# Side-chain changes in a minibinder against a Clostridium DUF1027 protein

Target, a DUF1027 domain-containing protein from Clostridium sp.: MKDIIVLNDKKYKIIDNYGNCIKIEEIESFLTSYFDIYDYICGDYAYDRLRLKGFCDKENKNLNKINDIKGYEKYISDLCSYKCKHFLLKKEKTK

Starting binder, 91 residues: MEEIFKVFDLALELAEKFAKAKNASEFKALLDEIYDKQKEIFDKLGLEDAKAKLEEKIKEAKSAKSKEERLEAFDEIMDYFLEEVYRKLRQ

This is the structural model for those sequences.
């Protein structure tokens, strides 16, 4: 089951929420304009503090080998070998 | 570890500056700042080979001409930096 949350007045679909670690105010404090170009926002607590990373769908003009969403599971696997808390959010399209 | 928190804070600071860099000239200035700050962390961690590779990546990034090329260069540098620090701190 997927839920919708609002961050900085934008809607995101919750794709993953391992460890139920989504805290809206905390995410908003780190979510700068740098992340506006990404289709996804990934967060993790591998080091007991929130770290954010942006990912792109293949249709995004800003897609590169570093930010491709296909690398998300490897990124988390490398980072969270022992099941660290993490999440993946997908930006909803504006109608 | 307090060092990793400084790395996370630096990454956010540099990402915000990247979002504000509107042209190649501002990006090149940012690259010099990135190198100065990241090499300091590599020096503290004793990562001399990683520092040399970082310098090469910074030099290559200065040839980026488009917004997309600048983003890819920035992403590659930030990913490399975090990966090397992460590897060191997990030893």
């Amino acid at each position: 089951m997927k839920d919708i949350i609002v961050l900085n007045d934008k809607k995101y679909k919750i794709i993953d929420n391992y460890g139920n670690c989504i805290k809206i105010e905390e995410i908003e404090s780190f979510l700068t304009s740098y992340f506006d170009i990404y289709d996804y926002i990934c967060g993790d607590y591998a080091y007991d503090r929130l770290r954010l990373k942006g990912f792109c769908d293949k249709e995004n003009k800003n897609l590169n080998k570093i930010n491709d969403i296909k690398g998300y599971e490897k990124y988390i696997s490398d980072l969270c070998s022992y099941k660290c808390k993490h999440f993946l959010l997908k930006k909803e399209k504006t109608k | 570890m307090e060092e990793i928190f400084k790395v996370f804070d630096l990454a956010l600071e540099l990402a915000e500056k990247f979002a504000k860099a509107k042209n190649a000239s501002e990006f090149k200035a940012l690259l010099d700042e990135i190198y100065d700050k990241q090499k300091e962390i590599f020096d503290k961690l004793g990562l001399e080979d990683a520092k040399a590779k970082l310098e090469e990546k910074i030099k290559e990034a200065k040839s980026a001409k488009s917004k997309e090329e600048r983003l890819e260069a920035f992403d590659e540098i930030m990913d490399y930096f975090l990966e090397e620090v992460y590897r060191k701190l997990r030893q």

Binder helices 1 and 4 faced a site that included the target's aromatic F30, Y34, Y38 and Y47, basic R49, R51 and K53, and a loop carrying N62, N64, I66 and N67. Nothing was measured in a lab; all structures and outcomes were computed. Each design was compared with the best one so far, the parent sequence.

## 1. D79E

D79, on binder helix 4, rested against target I66. Lengthening it made essentially no difference to predicted complex formation. Glutamate kept that contact and formed a salt bridge with target K53, but the change was not carried forward.

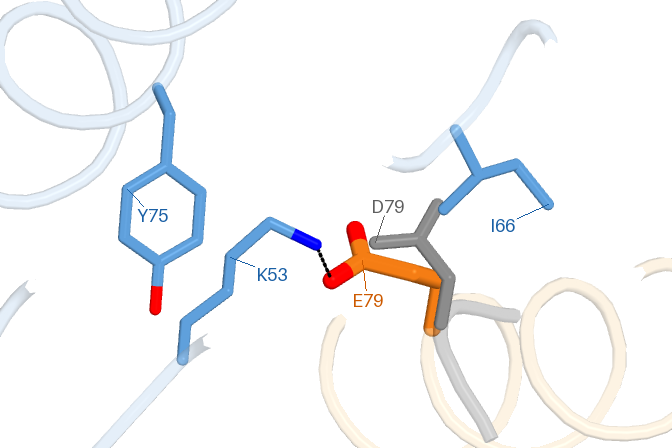
D79E near target K53, I66 and Y75, with the old side chain gray, the new one orange and target residues blue. The close-ups each come from a single predicted structure, whose polar contacts are dashed; only those that persist from model to model count as bonds in the text.

## 2. F18Q

F18, on helix 1, lay against target Y34. Honestly, the F18Q model looked like a step backward. It had no reliable placement on the target, so I can only infer that polar glutamine replaced the ring poorly.

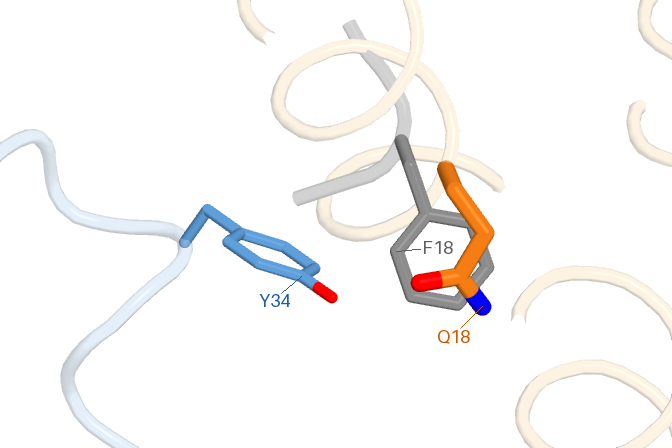
F18Q beside target Y34.

## 3. D9A, L12K, L82Y and R90Y

On helix 1, D9 formed a salt bridge with target R49 and L12 touched target F30. On helix 4, L82 grazed target R51, while R90 brushed target Y47, D78, L79 and S81. Together, the changes loosened the predicted grip.

K12 retained target F30 and hydrogen-bonded to the target's S29 backbone, while Y82 and Y90 met target R51 and Y47, respectively. However, both A9 and binder F5 lost their polar links to target R49. That may have mattered, though no change was isolated.

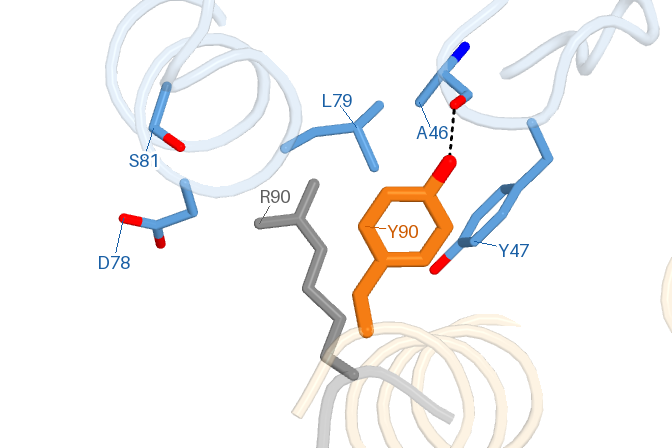
R90Y with target Y47, D78, L79 and S81.

## 4. F8L

F8, on helix 1, sat against target Y47, R49 and R51. The predicted consequence for complex formation was a gain, making this the parent sequence. Leucine kept both arginine contacts but lost the tyrosine. Perhaps a smaller hydrophobe fitted more comfortably against the arginines' carbon chains.

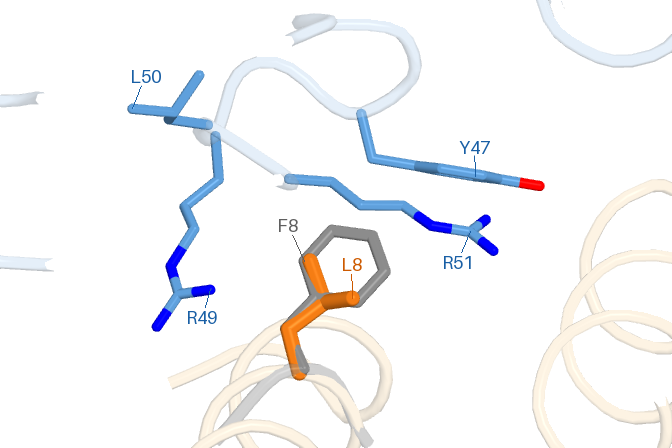
F8L among target Y47, R49 and R51.

## 5. I4P

I4, near the start of helix 1, contacted target Y47. In the prediction, I4P looked like a setback. Proline only skimmed target R49, so the missing tyrosine contact plausibly mattered in this background.

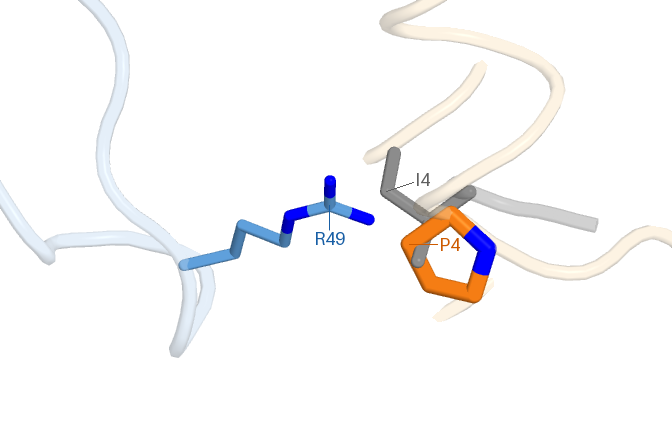
I4P near target R49, with the old binder superimposed on the new pose.

## 6. L71T

L71, on helix 4, nestled against target I37 and N62. With threonine there, the binder was expected to hold on far more loosely. T71 hardly reached either residue, and binder L82 lost its contact with target R51. Threonine was probably too short and polar to cover the isoleucine.

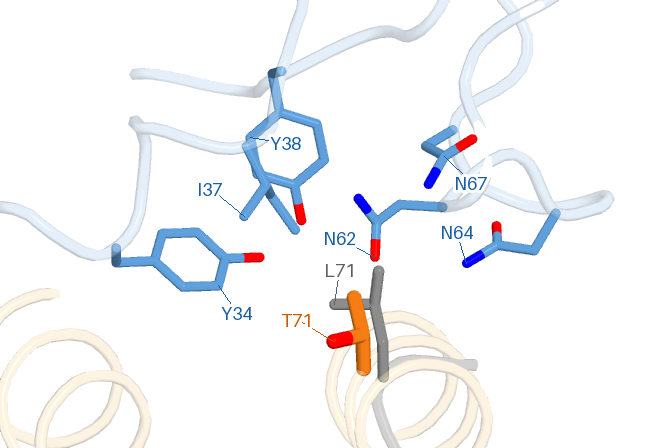
L71T with target I37, N62 and N64.

## 7. L8E

The parent's L8 leaned on target R49 and R51. Glutamate brought a large predicted loss in complex formation. E8 touched only target R49, with no salt bridge; binder Y86 gained a hydrogen bond to target R51, while binder L82 lost contact with it. Despite the positive neighbours, this spot seemed to need nonpolar packing.

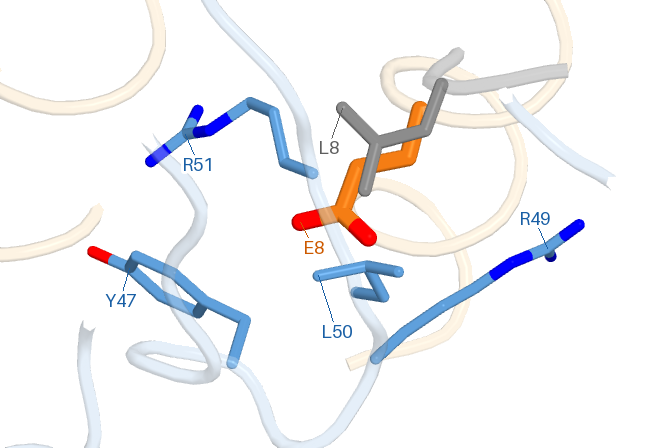
L8E beside target R49 and R51.

## 8. Y86N

Y86, on helix 4, lay against target Y47 and L79 and made a backbone-mediated hydrogen bond with the former. The modelled mutant looked worse than its parent. Asparagine hydrogen-bonded to target Y47 but lost both packing contacts, suggesting that nonpolar bulk mattered here.

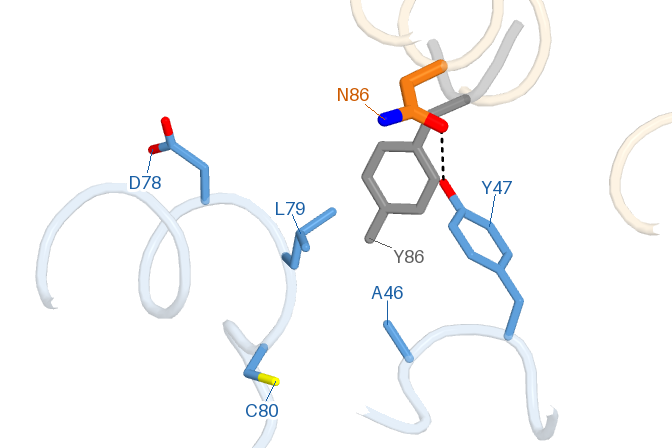
Y86N near target Y47 and L79.

## 9. I4P, A15P, E83I and Y86M

On helix 1, I4 touched target Y47 and A15 touched target Y34. On helix 4, E83 had no consistent partner, while Y86 contacted target Y47 and L79. With all four changes, the predicted grip was far tighter, and this became the parent sequence.

M86 kept the tyrosine's contacts and added target A46, I83 reached target D78, P15 stayed on target Y34, and P4 only brushed target Y47. Binder V7 and L8 now met target Y47, and binder A11 met target R51, although binder A19 and D75 lost interactions with target Y34. Broader nonpolar packing may explain the gain, but no single change can take credit; I4P alone had hurt.

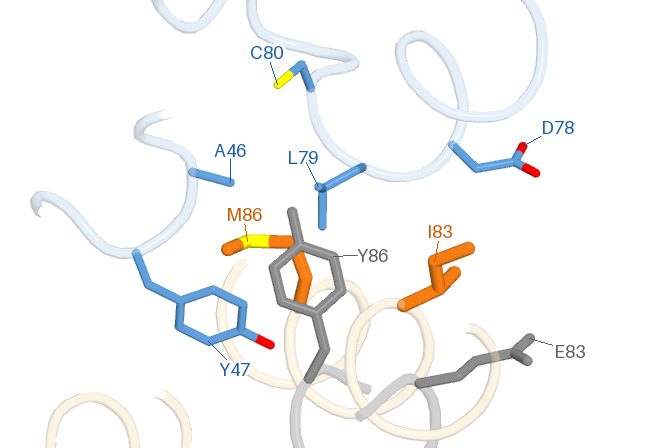
Y86M and E83I with target A46, Y47, D78 and L79.

## 10. F74E

F74, on helix 4, packed against target Y34. Predicted complex formation suffered badly with glutamate. E74 hydrogen-bonded to that tyrosine, while binder V7, A11 and E16 lost interactions and a few others appeared. A hydrogen bond apparently could not replace the ring's broad surface.

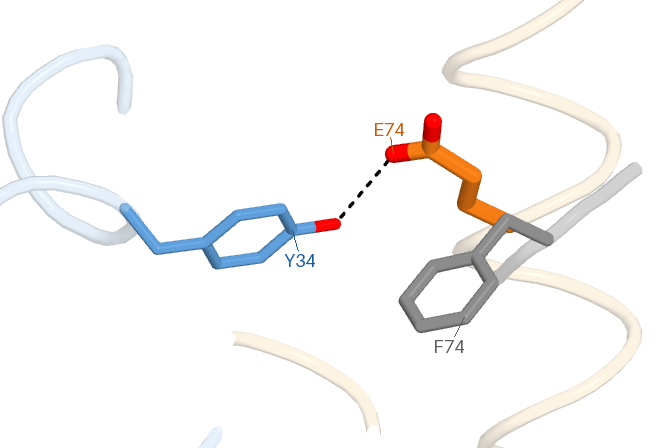
F74E beside target Y34.

## 11. L8F

L8 now touched target Y47 and R49. Honestly, restoring phenylalanine looked like a big step backward in the model. F8 kept both contacts and added target R51, but binder V7 and L82 lost interactions with target Y47, and binder D79 lost target Y75. The ring may have crowded its surroundings, consistent with design 4.

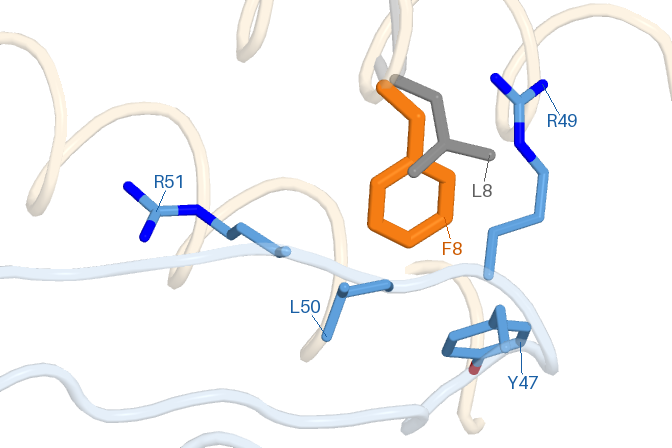
L8F among target Y47, R49 and R51.

## 12. F18L

F18 still rested on target Y34. Once it became leucine, the expected hold was much weaker. L18 scarcely reached the tyrosine, and binder L71, F74 and D75 lost interactions with target I37, Y34 and N64, respectively. Taken with F18Q, this suggested that the aromatic ring supported the surrounding interface.

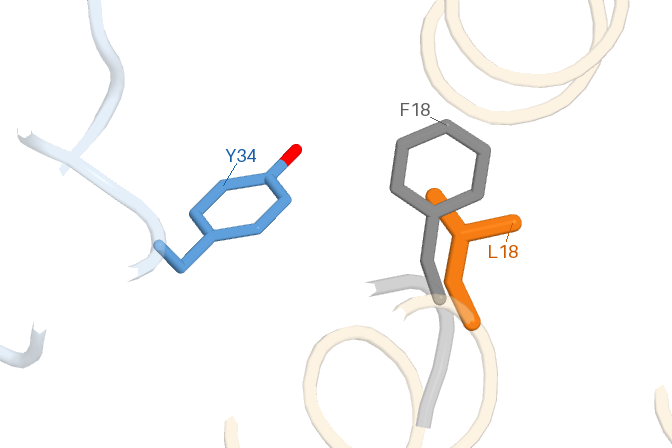
F18L next to target Y34.

## 13. V7K, E72A, F74K and E76K

V7, on helix 1, touched target Y47; E72, F74 and E76, on helix 4, touched target N64, Y34 and I66, respectively. The combination caused a steep predicted loss in complex formation, leaving no trustworthy pose. Removing F74 was one suspect, given design 10, but the changes could not be separated.

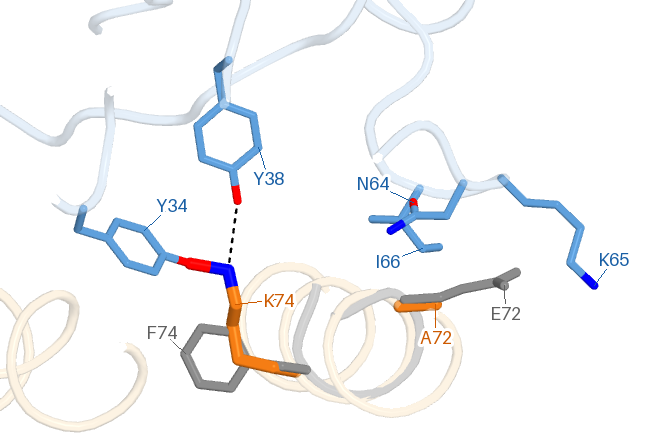
E72A and F74K near target Y34, N64 and I66.

## 14. E16D, E72D, F74I and L82F

E16, on helix 1, hydrogen-bonded to target T32. On helix 4, E72 touched target N64, F74 touched target Y34, and L82 contacted target R51 and made a backbone-mediated hydrogen bond with target Y47. This mutant looked far worse computationally. Its placement was too uncertain to read contacts from. F74 was again gone, but any of the four could have contributed.

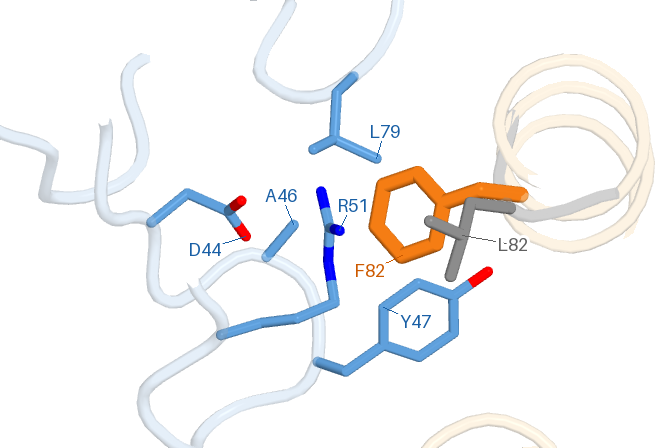
L82F near target Y47 and R51, with the variant superimposed on the earlier design's pose.

## 15. D75R

D75, on helix 4, hydrogen-bonded to target Y38 and N64 and touched target I66. With arginine, the predicted grip slackened greatly. The binder adopted a different pose, with R75 hydrogen-bonding to the target backbone at S33 and Y34 and lying against target Y34 and I37. The long, positive side chain probably could not fit the original polar network.

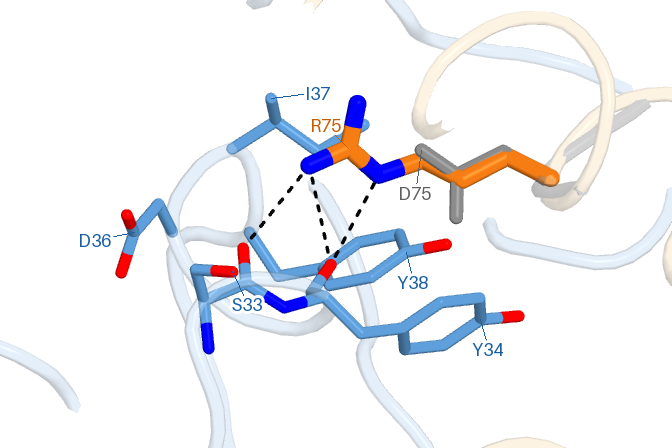
D75R with target S33, Y34 and I37, the old binder superimposed on the new pose.

## 16. D75E

The parent's D75 again had target Y38, N64 and I66 as partners. Glutamate gave a predicted gain in complex formation and was kept. E75 preserved those interactions, added a hydrogen bond to target N67, and packed against target Y38 and N67. The extra methylene likely extended its reach while retaining suitable hydrogen-bond acceptors.

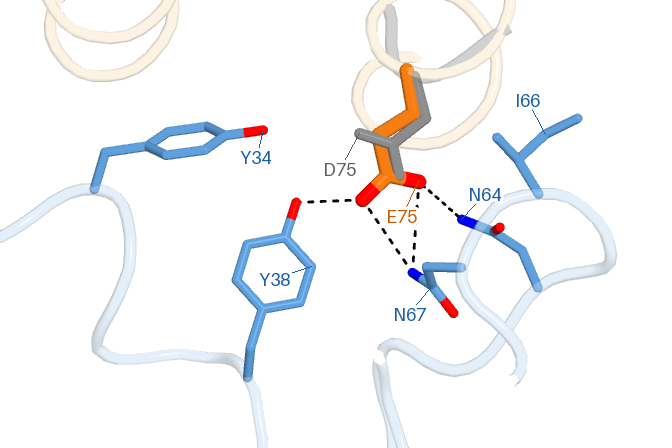
D75E among target Y38, N64, I66 and N67.

## What the predictions favor

Design 16 was the best overall, carrying I4P, F8L, A15P, D75E, E83I and Y86M. Its modelled interface was confident and ranked far above the starting one.

Final sequence: MEEPFKVLDLALELPEKFAKAKNASEFKALLDEIYDKQKEIFDKLGLEDAKAKLEEKIKEAKSAKSKEERLEAFEEIMDYFLIEVMRKLRQ

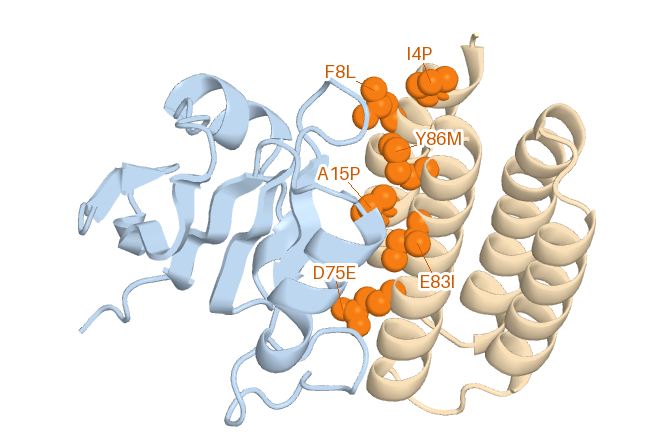
The final complex, target pale blue and binder pale orange, with side chains that differ from the start as orange spheres.

The predictions favor phenylalanines at binder positions 18 and 74 against target Y34, leucine at 71 against target I37, and glutamate at 75 bonding to target Y38, N64 and N67. Near target Y47, they favor leucine at binder position 8 and a sizeable hydrophobic side chain at 86. M86, I83 and the two prolines were supported only as a set.

They argue against replacing either phenylalanine, putting small polar residues at binder positions 71 or 86, using an acid or a bulky ring at 8, or placing arginine at 75. An added salt bridge or hydrogen bond was no guarantee of better predicted binding, especially when it came at the cost of packing.